Client: The target is a Dabb family protein from Mycobacteriales: TSHTPPPARHQGAPSPAGYAEPARIYRALLVAVDPRTDPAQVATFESETAAMPDYIHTIGASQLSRDDSGSGWTHVWEQEFTDLDGLTGPYMTHPYHWAHIDRWFDPERGSKIVTRLCHSFGALAWPVLPAT

The starting binder is a nanobody: QVQLQESGGGLVQAGGSLRLSCAASGSTFLILLMGWYRQAPGKEREFVAGINRGGITKYADSVKGRFTISRDNDTVYLQMNSLKPEDTAVYYCAAGYSDFGFPSGFMDYWGQGTQVTVSS

A model of the two together, with the target as the first chain:
């Protein structure tokens, strides 16, 4: 069948003796891009977003997919981080993040195309996304 | 179920200072973005300042150099110096799970607001 989530591991639980497994942080974003946006701008947004792990190495996996379901959301963006520090430190402070990604979301940057955003988080025992 | 509790508003003379505080409680997810917005009578709500969990800040041009945002976990502060009558507004705390769109309406939760009045 399509997707089977991994068995849950409680946050903070140590790995079995002799092995260390980092906690995984999973995040999913539902993104609505303004449908009037020039397709070339949408493609650039998608390309810059997909390239994020090339610059921010604490991103363990990242996947941006189009949603054609008619829900009003245009994209689903899923990310995994090896631990919380990787998300709250290098990811949140990286120049690529605020120079190349924030501009699509920030009305004061002039290039905003995202009109709605919705988030969720989870903790995982192991990865669920393909490696980037 | 996240609740945002603002405090620190009040009446102050032009040139004075105020410090606003806002604490978030009840979140089951990590709050990545916190910020302040304001709305003067008859005007639209406008962004004032924002801070993400990594410490990156953003300010509206009208307050840059006079206001300082800071954060301790899920509590955000706004130090307002050199206040002007045009800073008079209801100030709203906002919090979100987003790391994007600092000043935008991507905030998930909003406080009830605290009045700041700057007299000449």
């Amino acid at each position: 069948t399509s997707h089977t989530p991994p068995p849950a591991r409680h946050q903070g639980a140590p790995s079995p003796a002799g092995y260390a497994e980092p906690a995984r942080i999973y995040r999913a974003l539902l993104v609505a891009v303004d449908p009037r946006t020039d397709p070339a701008q949408v493609a650039t947004f998608e390309s810059e977003t997909a390239a994020m792990p090339d610059y921010i190495h604490t991103i363990g996996a990242s996947q941006l997919s189009r949603d054609d379901s008619g829900s009003g959301w245009t994209h689903v963006w899923e990310q995994e981080f090896t631990d919380l520090d990787g998300l709250t430190g290098p990811y949140m402070t990286h120049p690529y993040h605020w120079a190349h990604i924030d501009r699509w979301f920030d009305p004061e940057r002039g290039s905003k195309i995202v009109t709605r955003l919705c988030h969720s988080f989870g903790a995982l025992a192991w990865p669920v996304l393909p490696a980037t | 179920q996240v609740q945002l509790q603002e405090s620190g508003g009040g009446l102050v003379q032009a040139g004075g200072s105020l410090r606003l505080s806002c604490a978030a409680s009840g979140s089951t997810f990590l709050i990545l973005l916190m910020g302040w917005y304001r709305q003067a009578p008859g005007k639209e709500r406008e962004f004032v300042a924002g801070i993400n969990r990594g410490g990156i800040t953003k300010y509206a041009d009208s307050v840059k150099g006079r206001f300082t945002i800071s954060r301790d976990n899920d509590t955000v502060y706004l130090q307002m110096n050199s206040l002007k009558p045009e800073d008079t507004a209801v100030y709203y705390c906002a919090a979100g799970y987003s790391d994007f769109g600092f000043p935008s309406g991507f905030m998930d939760y909003w406080g009830q607001g605290t009045q700041v009045t700057v007299s000449s």

Consultant: Every structure and outcome here is a computed prediction, with no laboratory measurement behind it.

Client: May I ask whether changing the binder's Phe100 to Gly and Gly101 to Asp is bad news for binding?

Consultant: Yes, the prediction is very bad news. In the starting design, our baseline, Phe100 of the CDR3 loop nestles among target Leu29, Trp77, His97, Ile101, Phe105 and Leu117, while binder Gly101 has no stable partner. The mutant cannot be placed reliably. Glycine probably leaves that largely hydrophobic pocket empty, though the new aspartate may also hurt.

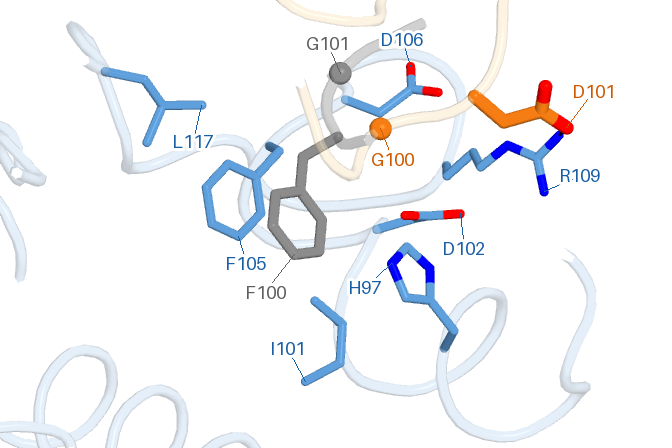
Phe100 to Gly and Gly101 to Asp, with old side chains gray, new ones orange, and target residues including His97, Ile101 and Phe105 blue. Only one of the repeated predictions is pictured each time, with dashes for its possible hydrogen bonds; the text goes by what most predictions agree on, which may be fewer bonds.

Client: Would the mutant with Ile56 to Arg and Pro103 to Ile bind less well than the baseline?

Consultant: No, it is predicted to bind about as well, so the baseline stays. Binder position 56, in CDR2, gives up target Thr93, and position 103, in CDR3, keeps target Pro107 but loses Glu108. Binder Lys58 also loses its salt bridge to target Asp106. These contacts appear fairly forgiving.

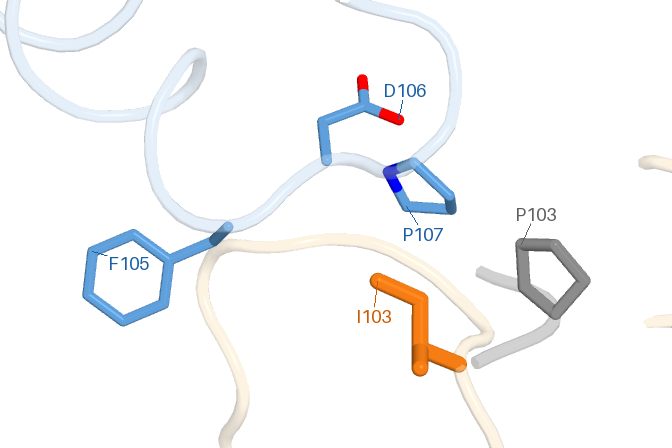
Pro103 to Ile near target Phe105, Asp106 and Pro107, with the old binder laid onto the new pose.

Client: Do Leu30 to Tyr and Leu32 to Pro leave binding unchanged?

Consultant: No, predicted binding goes down. In the baseline's CDR1, Leu30 touches target Leu84, and Leu32 touches target Met92 and Phe121. The mutant has no dependable placement. Proline may distort the loop, or tyrosine may be too bulky.

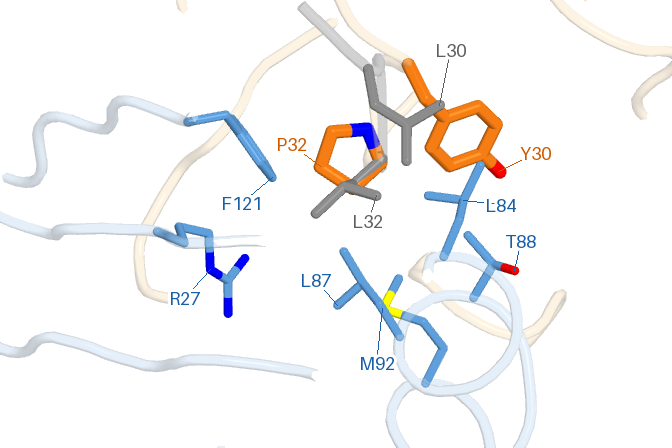
Leu30 to Tyr and Leu32 to Pro, laid onto the earlier pose near target Leu84, Met92 and Phe121.

Client: Do Ile56 to Leu and Asp99 to Ala disrupt association with the target?

Consultant: Yes, modelled association is severely disrupted, and no trustworthy complex emerges. Binder Asp99 normally forms a salt bridge with target Arg27 and hydrogen bonds with target Tyr91 and His97. Alanine can do neither, which probably matters more than the mild replacement at 56.

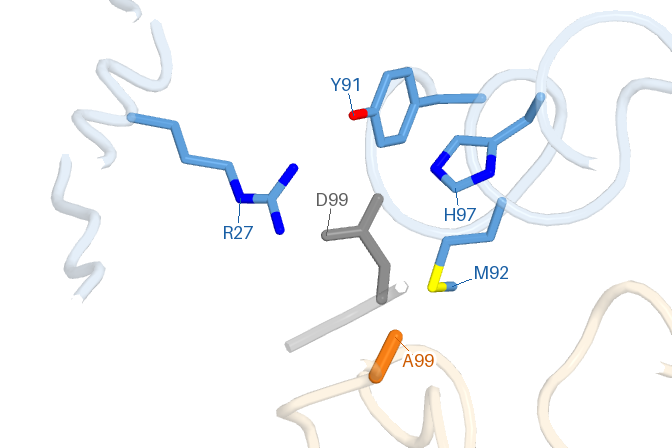
Asp99 to Ala beside target Arg27, Tyr91, Met92 and His97.

Client: Can you tell me whether Phe100 to Ala with Ser104 to Thr damages the interface?

Consultant: Yes, binding is expected to suffer greatly, and the mutant's position is uncertain. Alanine is hydrophobic but seems too small for the phenylalanine's pocket. Binder Ser104 rests against target Pro107, so its replacement could contribute too.

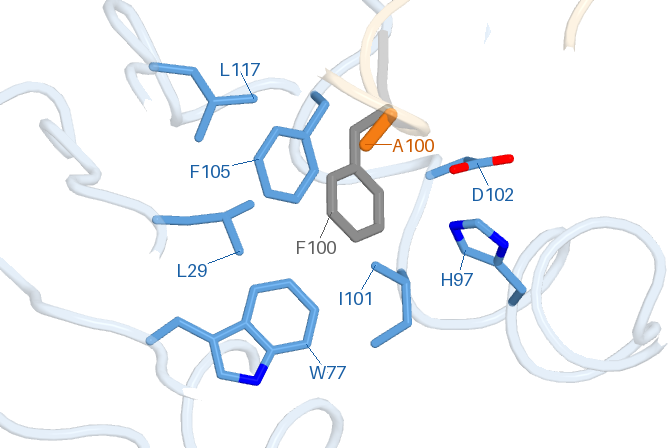
Phe100 to Ala among target Leu29, Trp77, Ile101 and Phe105.

Client: Is Phe29 to Ala with Asp99 to Ser bad news for binding?

Consultant: Yes, predicted binding is weaker, with no clear docking arrangement. Alanine removes the CDR1 ring that meets target Phe121. Serine can form hydrogen bonds, but lacks aspartate's reach and its charge for target Arg27. Either loss could be responsible.

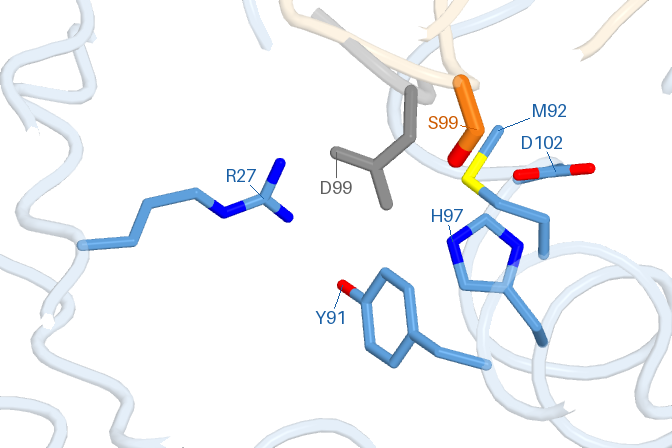
Asp99 to Ser beside target Arg27, Tyr91 and His97.

Client: Would the mutant with Lys58 to Arg and Pro103 to Asp bind less well than the baseline?

Consultant: No, it is predicted to bind better, and it becomes the baseline. Binder Arg58 keeps the salt bridges to target Asp106 and Glu108 and also lies against Glu108, despite the like charge of target Arg109 nearby. Binder Asp103 trades proline's contacts with target Pro107 and Glu108 for a salt bridge to target Lys112. Better charge pairing is a plausible reason, though neither replacement can take sole credit.

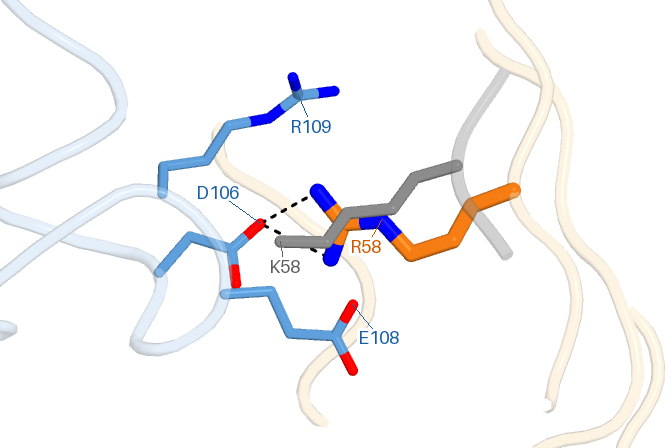
Lys58 to Arg near target Asp106, Glu108 and Arg109.

Client: Does Phe29 to Tyr leave binding unchanged?

Consultant: Yes, essentially unchanged in the prediction, so it is not kept. In this baseline, binder Phe29 leans on target Leu84, and tyrosine does the same. The added hydroxyl appears tolerated without contributing.

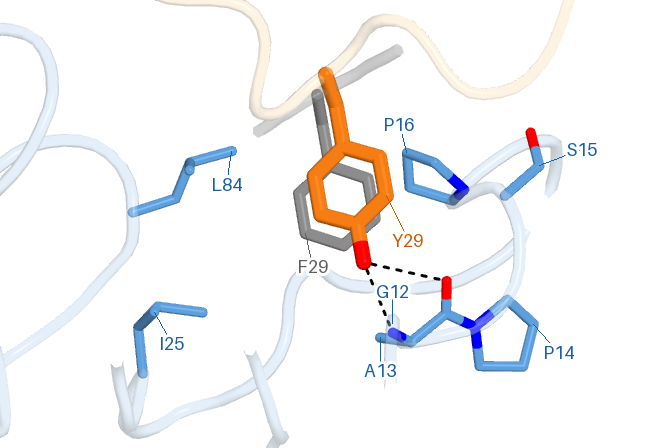
Phe29 to Tyr near target Leu84, Ile25 and the stretch from Gly12 through Pro16.

Client: Does Ser98 to Leu disrupt association?

Consultant: Yes, computed association is badly disrupted, leaving no reliable arrangement. Binder Ser98 only grazes target Leu117 and His119, but it directly precedes binder Asp99 and Phe100. Leucine may be too large for that space and keep its neighbours from seating.

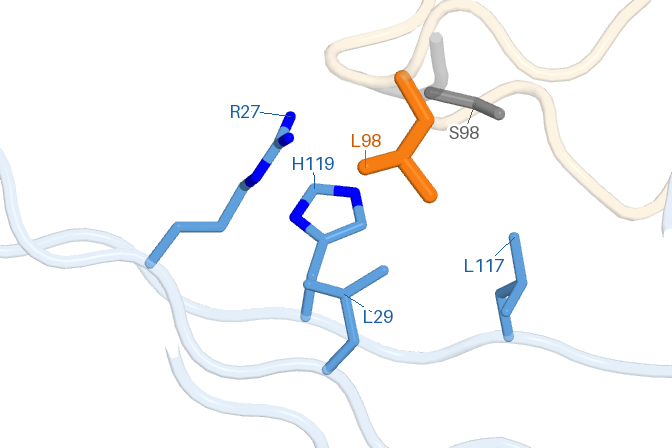
Ser98 to Leu near target Arg27, Leu29, Leu117 and His119.

Client: Could you tell me whether Gly54 to Arg with Phe100 to Tyr damages the interface?

Consultant: Yes, binding is expected to suffer. Binder Arg54 gains a hydrogen bond to the backbone of target Thr88, which glycine only brushes. Binder Tyr100 stays in the pocket and hydrogen bonds to target Arg27 and Tyr91, but loses target Leu117. Meanwhile, binder Asp99 loses its bond to Tyr91, and binder Arg53 and Ile56 lose packing. The new bonds may come at the expense of better ones.

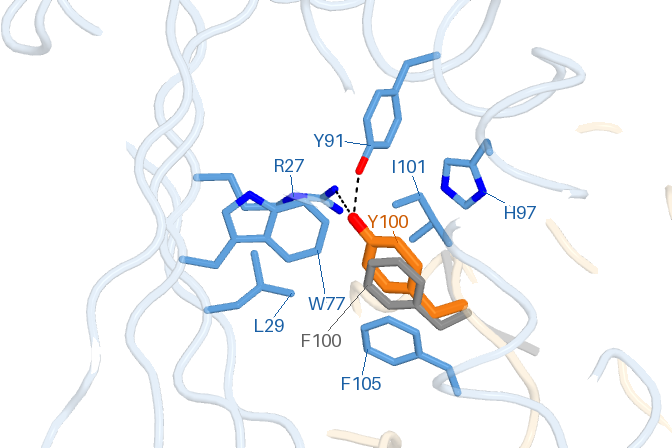
Phe100 to Tyr among target Arg27, Trp77, Tyr91 and His97.

Client: Is Ile56 to Leu with Asp99 to Gln bad news?

Consultant: Yes, predicted binding falls sharply, and the mutant finds no convincing position. Binder Ile56 touches target Trp98 in this baseline, and leucine might fit there differently. The likelier cause is glutamine, which is polar but longer than aspartate and offers target Arg27 no negative charge.

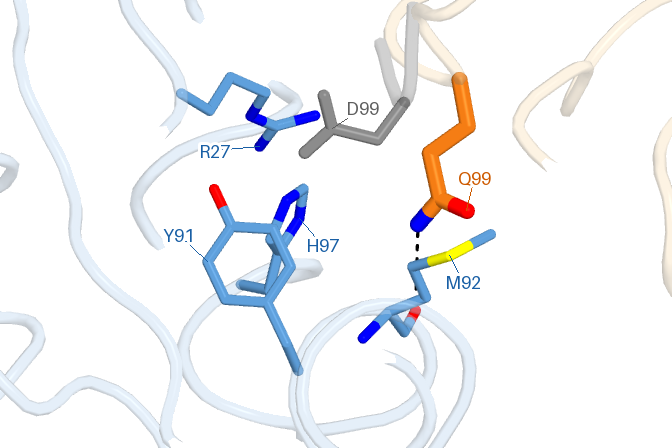
Asp99 to Gln beside target Arg27, Tyr91, Met92 and His97.

Client: Would the mutant with Phe29 to Tyr and Leu30 to Met bind less well than the baseline?

Consultant: No, it is predicted to bind far better, and both replacements enter the baseline. Binder Tyr29 keeps target Leu84 and adds Ser15, Pro16 and Phe121. Where binder Leu30 meets only target Phe121, methionine also reaches target Ile25, Arg27 and Leu87. Since Tyr29 alone makes little difference, the flexible, unbranched methionine seems decisive, by itself or in cooperation with the tyrosine.

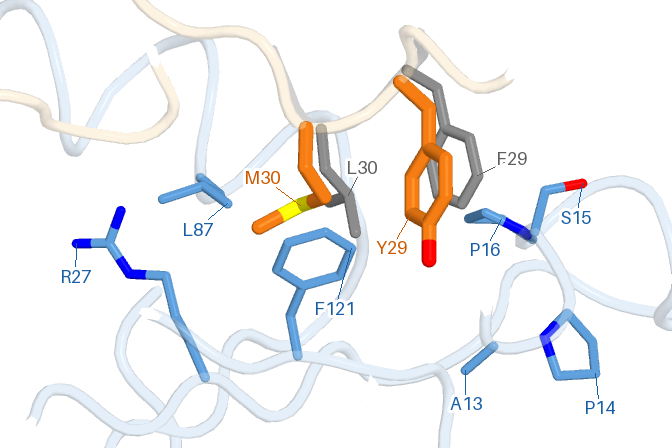
Phe29 to Tyr and Leu30 to Met near target Ser15, Pro16, Arg27, Leu87 and Phe121.

Client: Do Gly54 to Phe and Asp99 to Tyr leave binding unchanged?

Consultant: No, modelled binding drops steeply, with no credible complex. Tyrosine puts a large neutral ring where aspartate pairs with target Arg27. Phenylalanine may also crowd target Thr88, Met92 and Thr93, which binder Gly54 just skims.

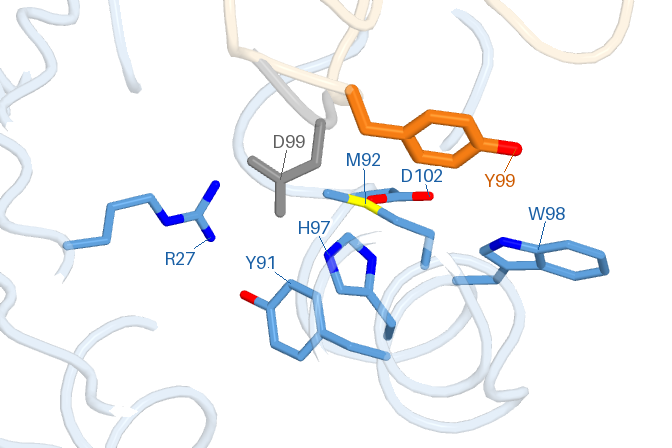
Asp99 to Tyr near target Arg27, Tyr91, His97 and Trp98.

Client: Do Met30 to Leu and Ile56 to Arg disrupt association?

Consultant: Yes, predicted association weakens. Binder Leu30 retains only target Phe121, and binder Tyr29 loses target Ser15, Pro16 and Phe121. Binder Arg56 gains target Trp98 but brings positive charge near target Arg109, which isoleucine hardly meets. This fits a role for methionine in seating CDR1, although repulsion may contribute.

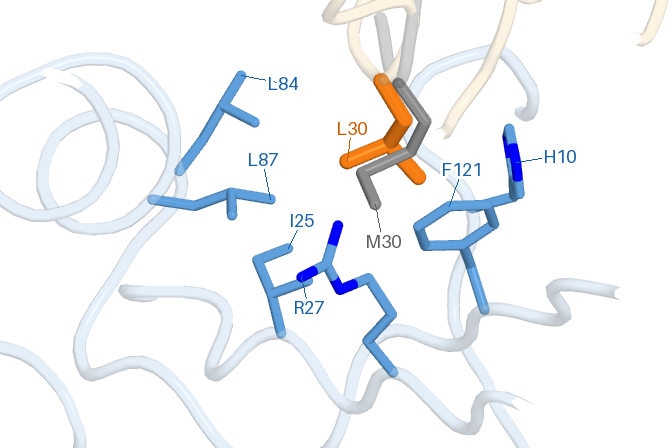
Met30 to Leu near target Ile25, Arg27, Leu87 and Phe121.

Client: Can you tell me whether Phe100 to Trp with Phe106 to Val damages the interface?

Consultant: Yes, binding is expected to suffer heavily. Binder Trp100 keeps the pocket contacts, adding target Leu29 and a hydrogen bond to target Asp102. However, binder Phe106 lies across target Lys112, Arg116 and Leu117, and the shorter valine holds none of them. That loss looks the likelier cause, but tryptophan's bulk is not cleared.

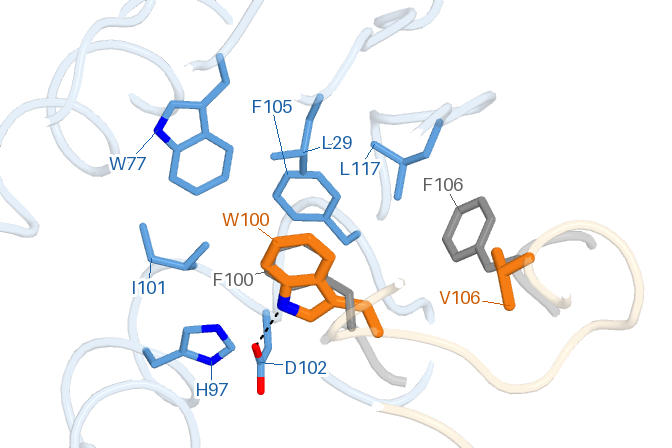
Phe100 to Trp and Phe106 to Val, with target Trp77, Asp102, Phe105 and Leu117.

Client: May I ask whether Arg58 to Lys with Tyr97 to Trp is bad news?

Consultant: Yes, predicted binding is much weaker. Binder Lys58 bridges to target Glu108 but not Asp106. Binder Trp97 covers target His119 and Phe121 as tyrosine does, and adds a backbone hydrogen bond to target Arg27. Binder Asp108 gains a bond to His119, yet binder Tyr29 and Asn52 lose contacts. The larger ring may shift the loops, compounding the lost salt bridge.

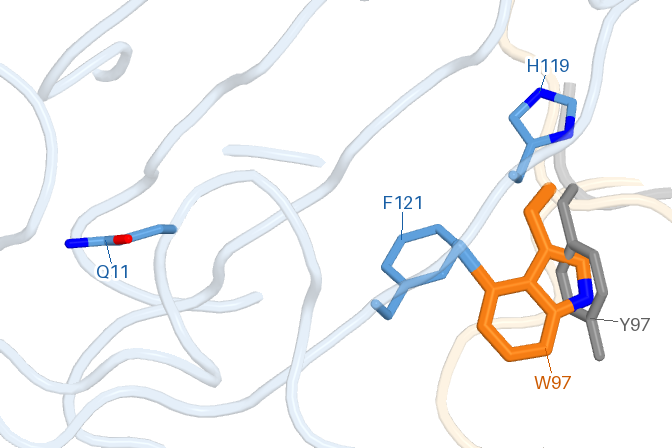
Tyr97 to Trp beside target Gln11, His119 and Phe121.

Client: Would the mutant with Arg58 to Asn and Tyr97 to Phe bind less well than the baseline?

Consultant: Yes, less well in the prediction. The binder's short, neutral Asn58 loses the salt bridges to target Asp106 and Glu108, while its Phe97 keeps target His119 and Phe121. CDR3 gains hydrogen bonds to target Arg27, Leu117 and His119, but binder Tyr29 loses much of its packing. The gains apparently fail to cover the losses.

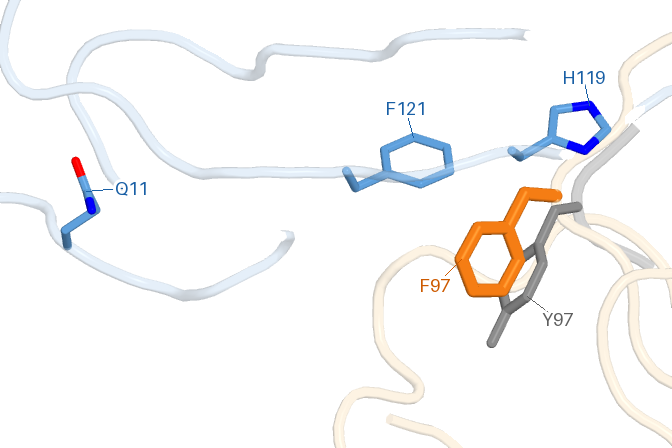
Tyr97 to Phe beside target Gln11, His119 and Phe121.

Client: Does Leu33 to Ala leave binding unchanged?

Consultant: No, predicted binding goes up, and this mutant becomes the baseline. Neither side chain makes lasting contact with the target, so direct contacts do not explain the gain. Binder Ser27 acquires a hydrogen bond to the backbone of target Gly12, perhaps because the smaller residue lets CDR1 settle differently.

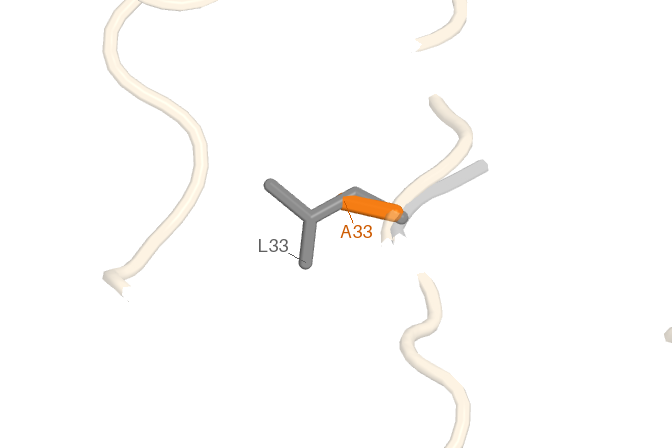
Leu33 to Ala, with no target residue close enough to be drawn.

Client: Which design comes out best overall?

Consultant: The one carrying Phe29 to Tyr, Leu30 to Met, Leu33 to Ala, Lys58 to Arg and Pro103 to Asp, numbered sequentially along the chain as throughout. It is predicted to bind far better than the start, with a confidently modelled interface.

Its sequence is: QVQLQESGGGLVQAGGSLRLSCAASGSTYMILAMGWYRQAPGKEREFVAGINRGGITRYADSVKGRFTISRDNDTVYLQMNSLKPEDTAVYYCAAGYSDFGFDSGFMDYWGQGTQVTVSS

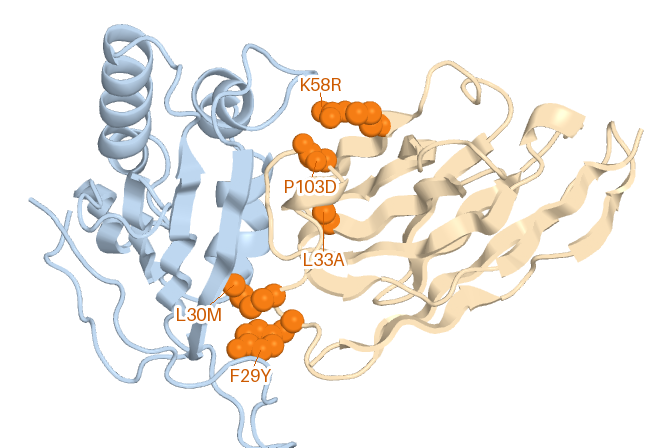
The whole final complex, with the target pale blue, the binder pale orange and side chains that differ from the start as orange spheres.

Client: What does this target want from a binder?

Consultant: The predictions favor a CDR3 with aspartate at 99 for target Arg27, Tyr91 and His97, and phenylalanine at 100 for the pocket around target Trp77, Ile101 and Phe105. The binder's aromatic Tyr97 and Phe106 cover the target's strands, and its position 98 stays small.

In CDR1, they favor an aromatic ring at 29, methionine at 30 reaching toward target Ile25, Leu87 and Phe121, and alanine over leucine at 33. At the charged patch, they favor binder Arg58 facing target Asp106 and Glu108, together with binder Asp103 facing target Lys112.

They argue against removing the charge at binder position 99 or 58, resizing the ring at 100, shrinking 106, or putting leucine at 98 or proline at 32. Most of those warnings rest on paired replacements, so individual blame is inferred, and only the one at 98 stands on a single change.